The target is a barstar (barnase inhibitor) domain-containing protein from Intrasporangiaceae, possibly one domain of it: MIRTIGPKVDLAGLIADAIEEGREVHVVEATETKQGTLEAFAEALDFPGWFGHNLDALADCLDHLAEHATQPWELIVDHVAALRAADDPAYTGLHLVLADLTLRHPSIHVTLLAR

The starting binder is a nanobody of 114 residues: QVQLVESGGGLVQVGGSLRLSCVVSGSVSSSYNMGWYRQAPGKRREMVADIWLRDLKVYAGSVKGRFTISRDNAKKTSYLQMNNVKPEDTGVYYCRLLRGTSYWGQGTQVTVSS

Folding the sequences together gives this model.
């Protein structure tokens, strides 16, 4: 499942609700650039040093983590509106990667915060 | 290698206060989530308090208004201030660090006596 919420957001409530459901919560803060956003993913999810810093590499790293996850996830990506405004093709590509992830791994929920 | 060491547990009277500390060692960014979980006998481990980027704080409903989470990024330390404790606060308190995966301390016992 992938959903978009915003611009009015209760992030603390979203985190609390996901934890109550037994989900491991990960929060990634998008930036105005594709590369800054990819770096935010790598840092939050502890990607290996050989991460290629492109959307295909992101999809591969997320897929690998999802295959080895020991509990269901809530992946929250904050500030996607900033990325969309500055680089709409990067936002569209990111959205596709995350949507495909949730189709291939139903235990992973993605919430995009449009702010 | 990430290691978490809790301290500050012990016996406390109902209505009293206690402060738990968790020191993180190893290569860890200060931007990651830290939290406190607890487990009472026969119950599942539950979130008590979490602290996220930009000091966003999340609390279990049962402790909201009584407990406060904080951290000192320079010391790589998180704190749980427990005020007005109740018998249901009894349990083992675990520090958690989230960086790609969860890292857990060994826990510290908190016992609330009447």

The site on the target includes a helical face of L11, A12, I15, A16 and I19, and strand residues E24, V25, H26, V27, E29 and W73. It extends to E43, A44 and L45 in another helix and D46 in a loop, so it offers both nonpolar surface and negative charge.

Numbering is sequential along each chain, with no antibody scheme applied. All mutations are in the binder, and the best design so far is called the incumbent. Every structure and outcome is computed, so the score that compares designs reflects predicted binding and no laboratory measurement.

## Trial 1: L98T+S102R

In CDR3, L98 rests on target E24 and H26, and S102 hydrogen-bonds to E24. What happens when they become a small threonine and a long, positive arginine?

The variant is inferior by the score. R102 hydrogen-bonds to target Q71 instead of pairing with E24, T98 finds no steady partner, and binder R99 stops packing on target D46. The new bond probably cannot make up for the lost hold on the strand.

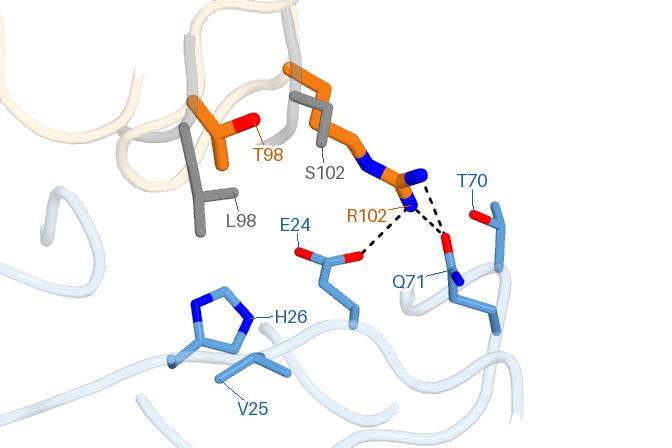
L98T+S102R near target E24, H26 and Q71, with old side chains in gray, new ones in orange and target residues in blue. Only one of the repeated predictions is pictured each time, with dashes for its possible hydrogen bonds; only those that persist from model to model count as bonds in the text.

## Trial 2: R54F+G100I

R54 in CDR2 forms a salt bridge with target E29, while G100 in CDR3 makes a backbone-to-backbone hydrogen bond with target A44. Would two hydrophobic side chains serve better?

By the score, the result is far inferior. F54 only grazes E29, and I100 lies against target H26, L45, L65 and W73 without the backbone bond. Binder R99 and T101 gain hydrogen bonds, but L98 and S102 leave the strand. Both the missing salt bridge and a shifted CDR3 could be responsible.

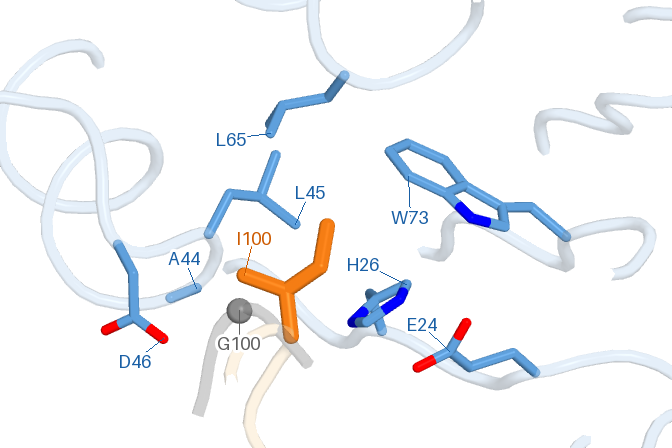
G100I amid target H26, A44, L45, L65 and W73.

## Trial 3: S29D+R99H

Binder S29, in CDR1, hydrogen-bonds to target E43. R99, in CDR3, packs on target D46 and forms a salt bridge with it. Can aspartate and histidine take their places?

This pair is far inferior by the score, and the binder cannot be placed with confidence. Charge is a plausible reason: aspartate brings a negative group toward E43, while the mostly neutral histidine removes a positive partner for D46.

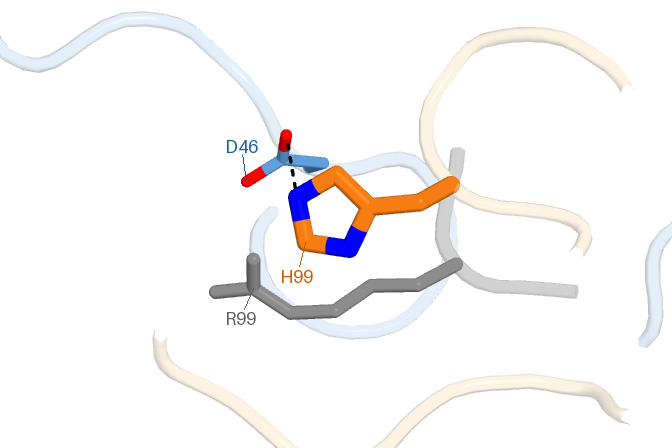
R99H beside target D46.

## Trial 4: V58L

V58 in CDR2 sits on the target helix, against A12, I15 and A16. Is there room for one more carbon?

Apparently not, since leucine is far inferior by the score. It touches the same residues, but framework M47 loses its contact with target I19. The longer side chain may prop the binder away from the helix. Keeping the same neighbours does not guarantee the same fit.

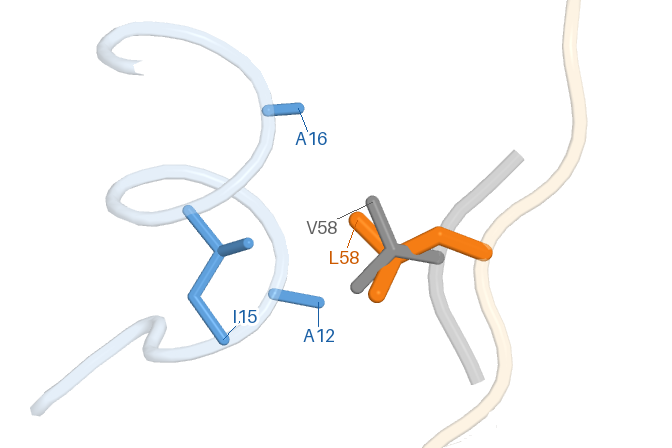
V58L against target A12, I15 and A16.

## Trial 5: L53D+L56A

Within CDR2, L53 lies against target E29, and L56 covers target L11 and A12. How does the design fare with an acid at the first position and a methyl group at the second?

It is far inferior by the score, with no reliable predicted arrangement. Aspartate could repel E29, and alanine would leave nonpolar helix surface uncovered. The trial cannot separate these costs.

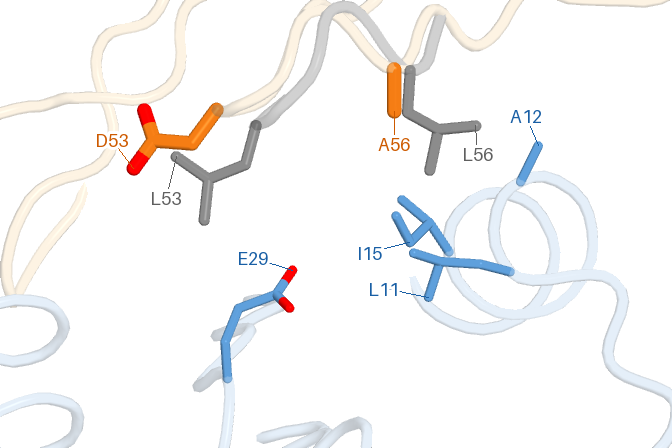
L53D+L56A near target L11, A12, I15 and E29.

## Trial 6: N33T+R99K

N33 in CDR1 has no steady contact with the target, and R99 pairs with target D46. Does anything change with threonine at 33 and a different positive residue at 99?

The variant is superior by the score and becomes the incumbent. K99 still packs on D46, but its salt bridge goes to target E43, where it also packs and hydrogen-bonds to the backbone. Lysine may suit this acidic corner, though T33, still without a steady contact, could help by shaping its loop.

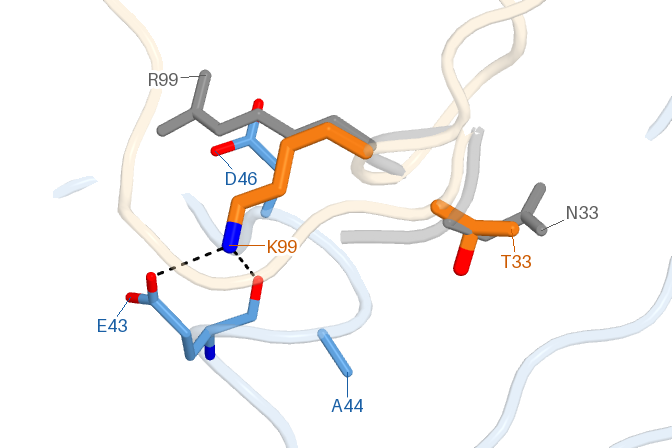
N33T+R99K with target E43, A44 and D46.

## Trial 7: D50T+V58A

D50 in CDR2 only brushes target I19, while V58 packs on target A12, I15 and A16. What comes of removing the charge at 50 and shrinking 58?

The score rates this far inferior, and no trustworthy complex emerges. Alanine probably leaves a gap against the helix. Together with V58L, this suggests a narrow size tolerance at 58, although D50T may share the blame.

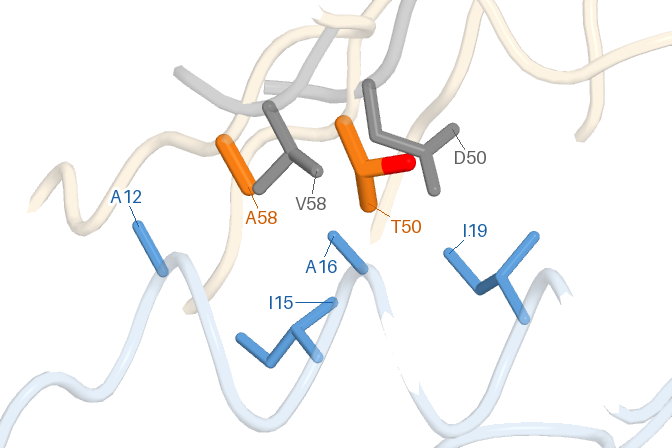
D50T+V58A by target A12, I15, A16 and I19.

## Trial 8: L53R+L98A

In the incumbent, L53 makes only light contact with target E29, and L98 packs on target H26. Is a positive charge near E29 worth trimming the CDR3 leucine?

On balance the design is inferior by the score. R53 does form a salt bridge with E29, and binder K99 adds one with target D46. However, A98 has no steady contact, binder L56 leaves target A12, and binder S102 loses its bond to target E24. Added salt bridges seem unable to offset these losses.

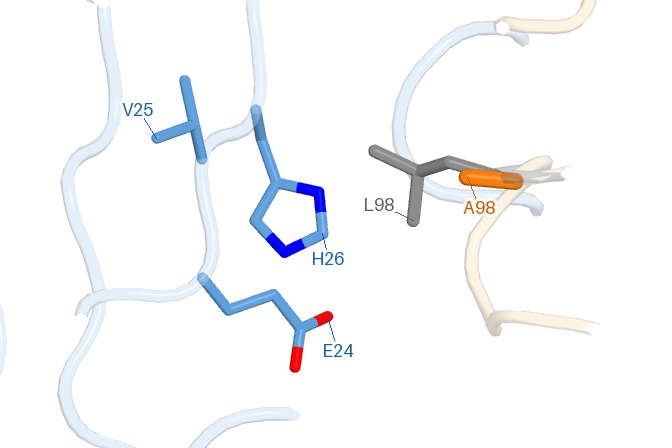
L98A beside target E24, V25 and H26.

## Trial 9: W52F+K99R

W52 in CDR2 packs on target I15, V25 and V27, between helix and strand, and K99 engages target E43 and D46. What do a smaller ring and a return to arginine bring?

The result is about level by the score, so the incumbent stays. F52 covers the same hydrophobic patch, and binder R54 gains packing on target E29. R99 keeps the bond to the E43 backbone and moves the salt bridge to D46. Both replacements look workable, though opposing effects could be cancelling.

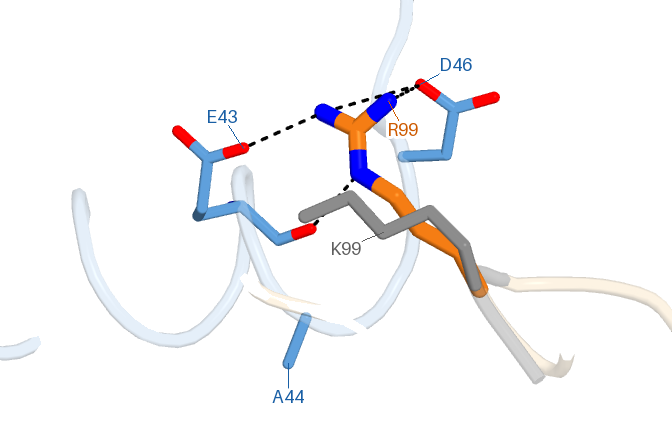
K99R near target E43, A44 and D46.

## Trial 10: R54N

R54 holds its salt bridge with target E29. Can a shorter, neutral polar residue do the job?

Asparagine is inferior by the score. It scarcely reaches E29, and a new hydrogen bond from binder S31 to target E43 does not compensate. Since this mutation comes alone, it is good evidence that arginine's charge, reach or both matter here.

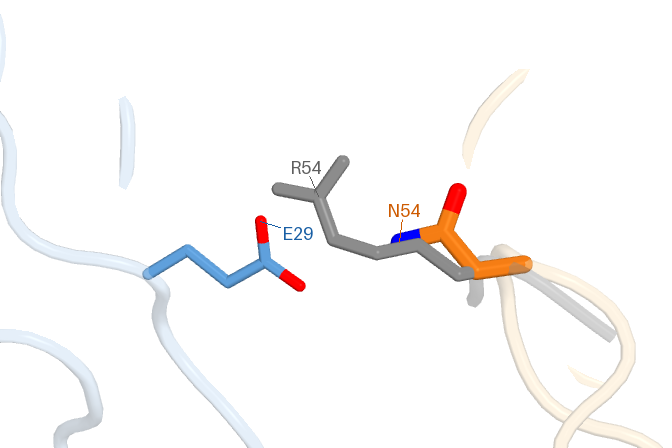
R54N next to target E29.

## Trial 11: S29P+S31T

Two CDR1 serines meet target E43, S29 through a hydrogen bond and S31 through packing. How do proline and threonine compare?

They are roughly equal by the score and are not carried forward. P29 has no steady contact, but T31 hydrogen-bonds to E43. One hydroxyl appears to stand in for another, suggesting some freedom in how this loop meets the glutamate.

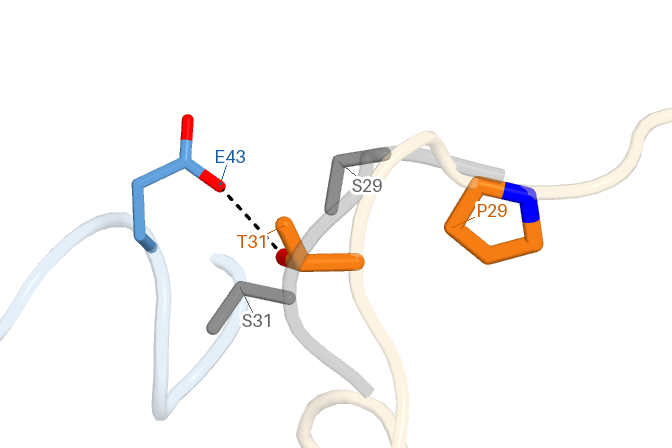
S29P+S31T around target E43.

## Trial 12: W52G+G100K

W52 covers target I15, V25 and V27, and the backbone of G100 bonds to target A44. What if the first loses its side chain and the second gains a long, charged one?

The outcome is far inferior by the score, and the prediction settles on no dependable binding position. Glycine at 52 would uncover the hydrophobic patch, while lysine at 100 may crowd the close approach to A44. Either could be enough.

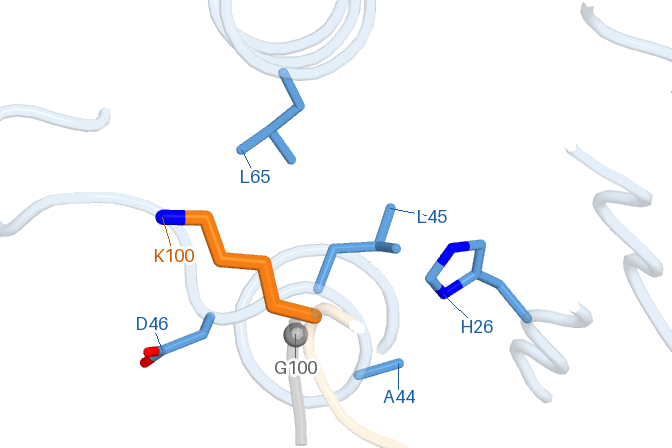
G100K among target H26, A44, L45, D46 and L65.

## Trial 13: M34I

M34 in CDR1 has no steady contact with the target. Can a branched isoleucine make a difference from there?

It can: M34I is superior by the score and joins the incumbent. I34 has no steady contact either, yet binder S31 gains a hydrogen bond to target E43 and binder R54 packs on target E29, while binder S102 loses its bond to target E24. These shifts do not clearly explain the gain. Position 34 usually points into a nanobody's core, so isoleucine may adjust how the loops are supported.

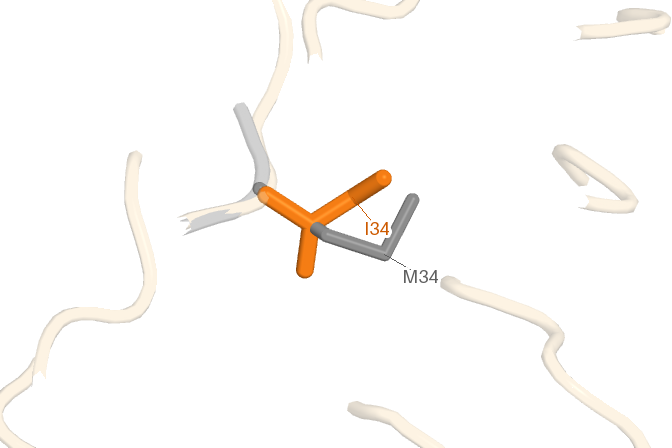
M34I, with no target residue close enough to be drawn.

## Trial 14: K57F+K99N

K57 in CDR2 just skims target A12, whereas K99 has its salt bridge and backbone bond with target E43 and packs on target D46. How does the binder manage without these two lysines?

By the score it is inferior. F57 remains marginal at A12, and N99 makes only faint contact with target E43, A44 and D46. Binder S29 and S31 lose their bonds to E43, although S102 regains its bond to target E24. The weakened hold on the acidic corner is the likelier cause.

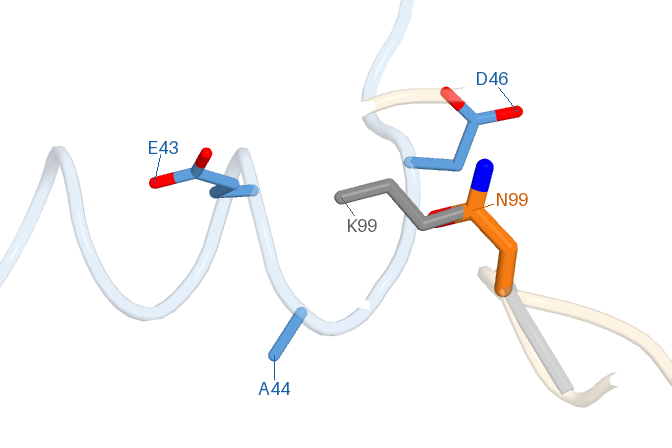
K99N facing target E43, A44 and D46.

## Trial 15: W52Y+S102A

W52 still packs on target I15, V25 and V27, and S102 now hardly touches target E24. What follows from tyrosine at 52 and alanine at 102?

This design is superior by the score and takes over as the incumbent. Y52 keeps the same partners, A102 stays peripheral, and binder L98 regains its packing on E24. A smaller ring may seat better, or alanine may let CDR3 settle against the strand. Neither mutation can be credited alone.

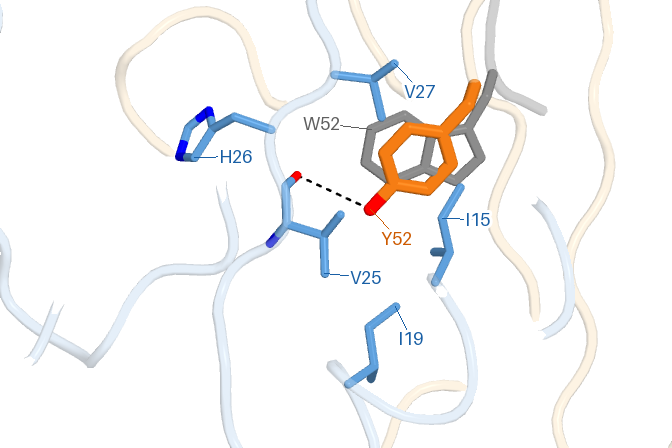
W52Y over target I15, I19, V25, H26 and V27.

## Trial 16: Y52F

Y52 lies on target I15, V25 and V27. Does its hydroxyl matter?

Phenylalanine is about even with it by the score, and tyrosine is retained. The contacts are unchanged, which suggests that the ring does the work on this nonpolar patch and the hydroxyl adds little.

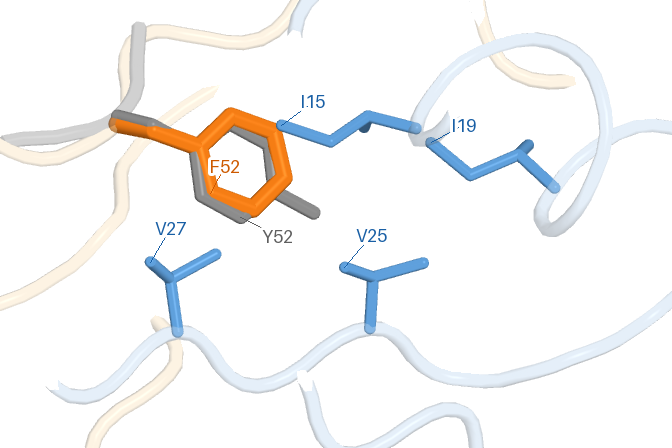
Y52F over target I15, I19, V25 and V27.

## Trial 17: Y52W+L56V

Next to the patch under Y52, binder L56 packs on target L11 and A12. What happens if 52 grows back to tryptophan while 56 shortens to valine?

The combination is far inferior by the score. W52 adds target H26 to its neighbours and binder R54 gains a hydrogen bond to target H79, but V56 reaches only A12. Tryptophan served in earlier incumbents, so losing L11 is the stronger suspect, though it is not tested alone.

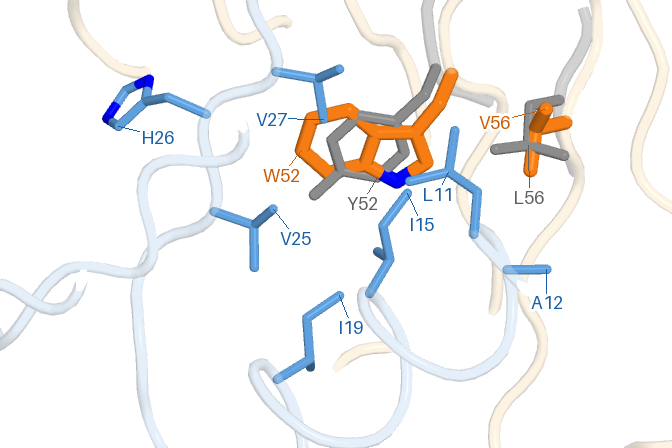
Y52W+L56V against target L11, A12, I15, V25, H26 and V27.

## Trial 18: D50S+R54G

D50 lies at the fringe of target I19, and R54 both packs on target E29 and forms a salt bridge with it. Can serine and glycine replace this charged pair?

The variant is inferior by the score, and the incumbent stands. Neither new residue keeps a steady contact, although binder R96 gains a salt bridge with target E24. As with R54N, losing the pairing with E29 probably accounts for at least part of the decline.

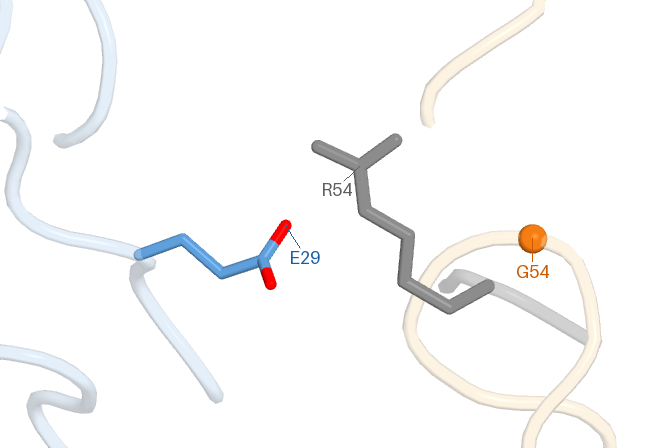
R54G near target E29.

## What the target wants

The best design is the one from trial 15, carrying N33T+M34I+W52Y+R99K+S102A: QVQLVESGGGLVQVGGSLRLSCVVSGSVSSSYTIGWYRQAPGKRREMVADIYLRDLKVYAGSVKGRFTISRDNAKKTSYLQMNNVKPEDTGVYYCRLLKGTAYWGQGTQVTVSS

It is far superior to the starting binder by the score, and its interface is predicted with confidence.

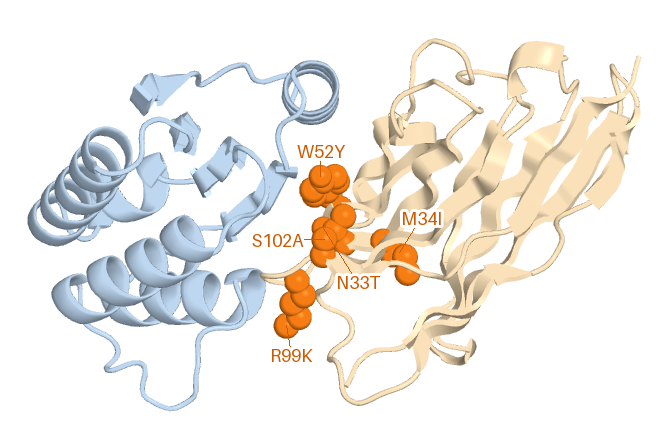
The whole final complex, with the target in pale blue, the binder in pale orange and side chains that differ from the start as orange spheres.

The predictions favor closely fitted hydrophobic residues on the target's helix and strands. Binder position 52 suits an aromatic ring over target I15, V25 and V27, with tyrosine and phenylalanine about equal. Leucine at 56 reaches target L11 and A12, valine at 58 fits target A12, I15 and A16, and methionine at 47 meets target I19. Leucine at 98 covers target E24 and H26.

Around this packing, they favor long positive side chains facing the target's acids: arginine at 54 for E29, and lysine or arginine at 99 for E43 and D46. A hydroxyl at binder position 29 or 31 can bond to target E43, and glycine at 100 lets the backbone meet target A44. Isoleucine at 34 helps without a steady contact of its own.

The predictions argue against resizing 58, shortening 56 or 98, neutralizing 54 or 99, adding bulk at 100, stripping the ring from 52, and placing acids opposite target E29 or E43. Many of these warnings come from paired mutations, and the firmest are those against V58L and R54N, which are each tested alone.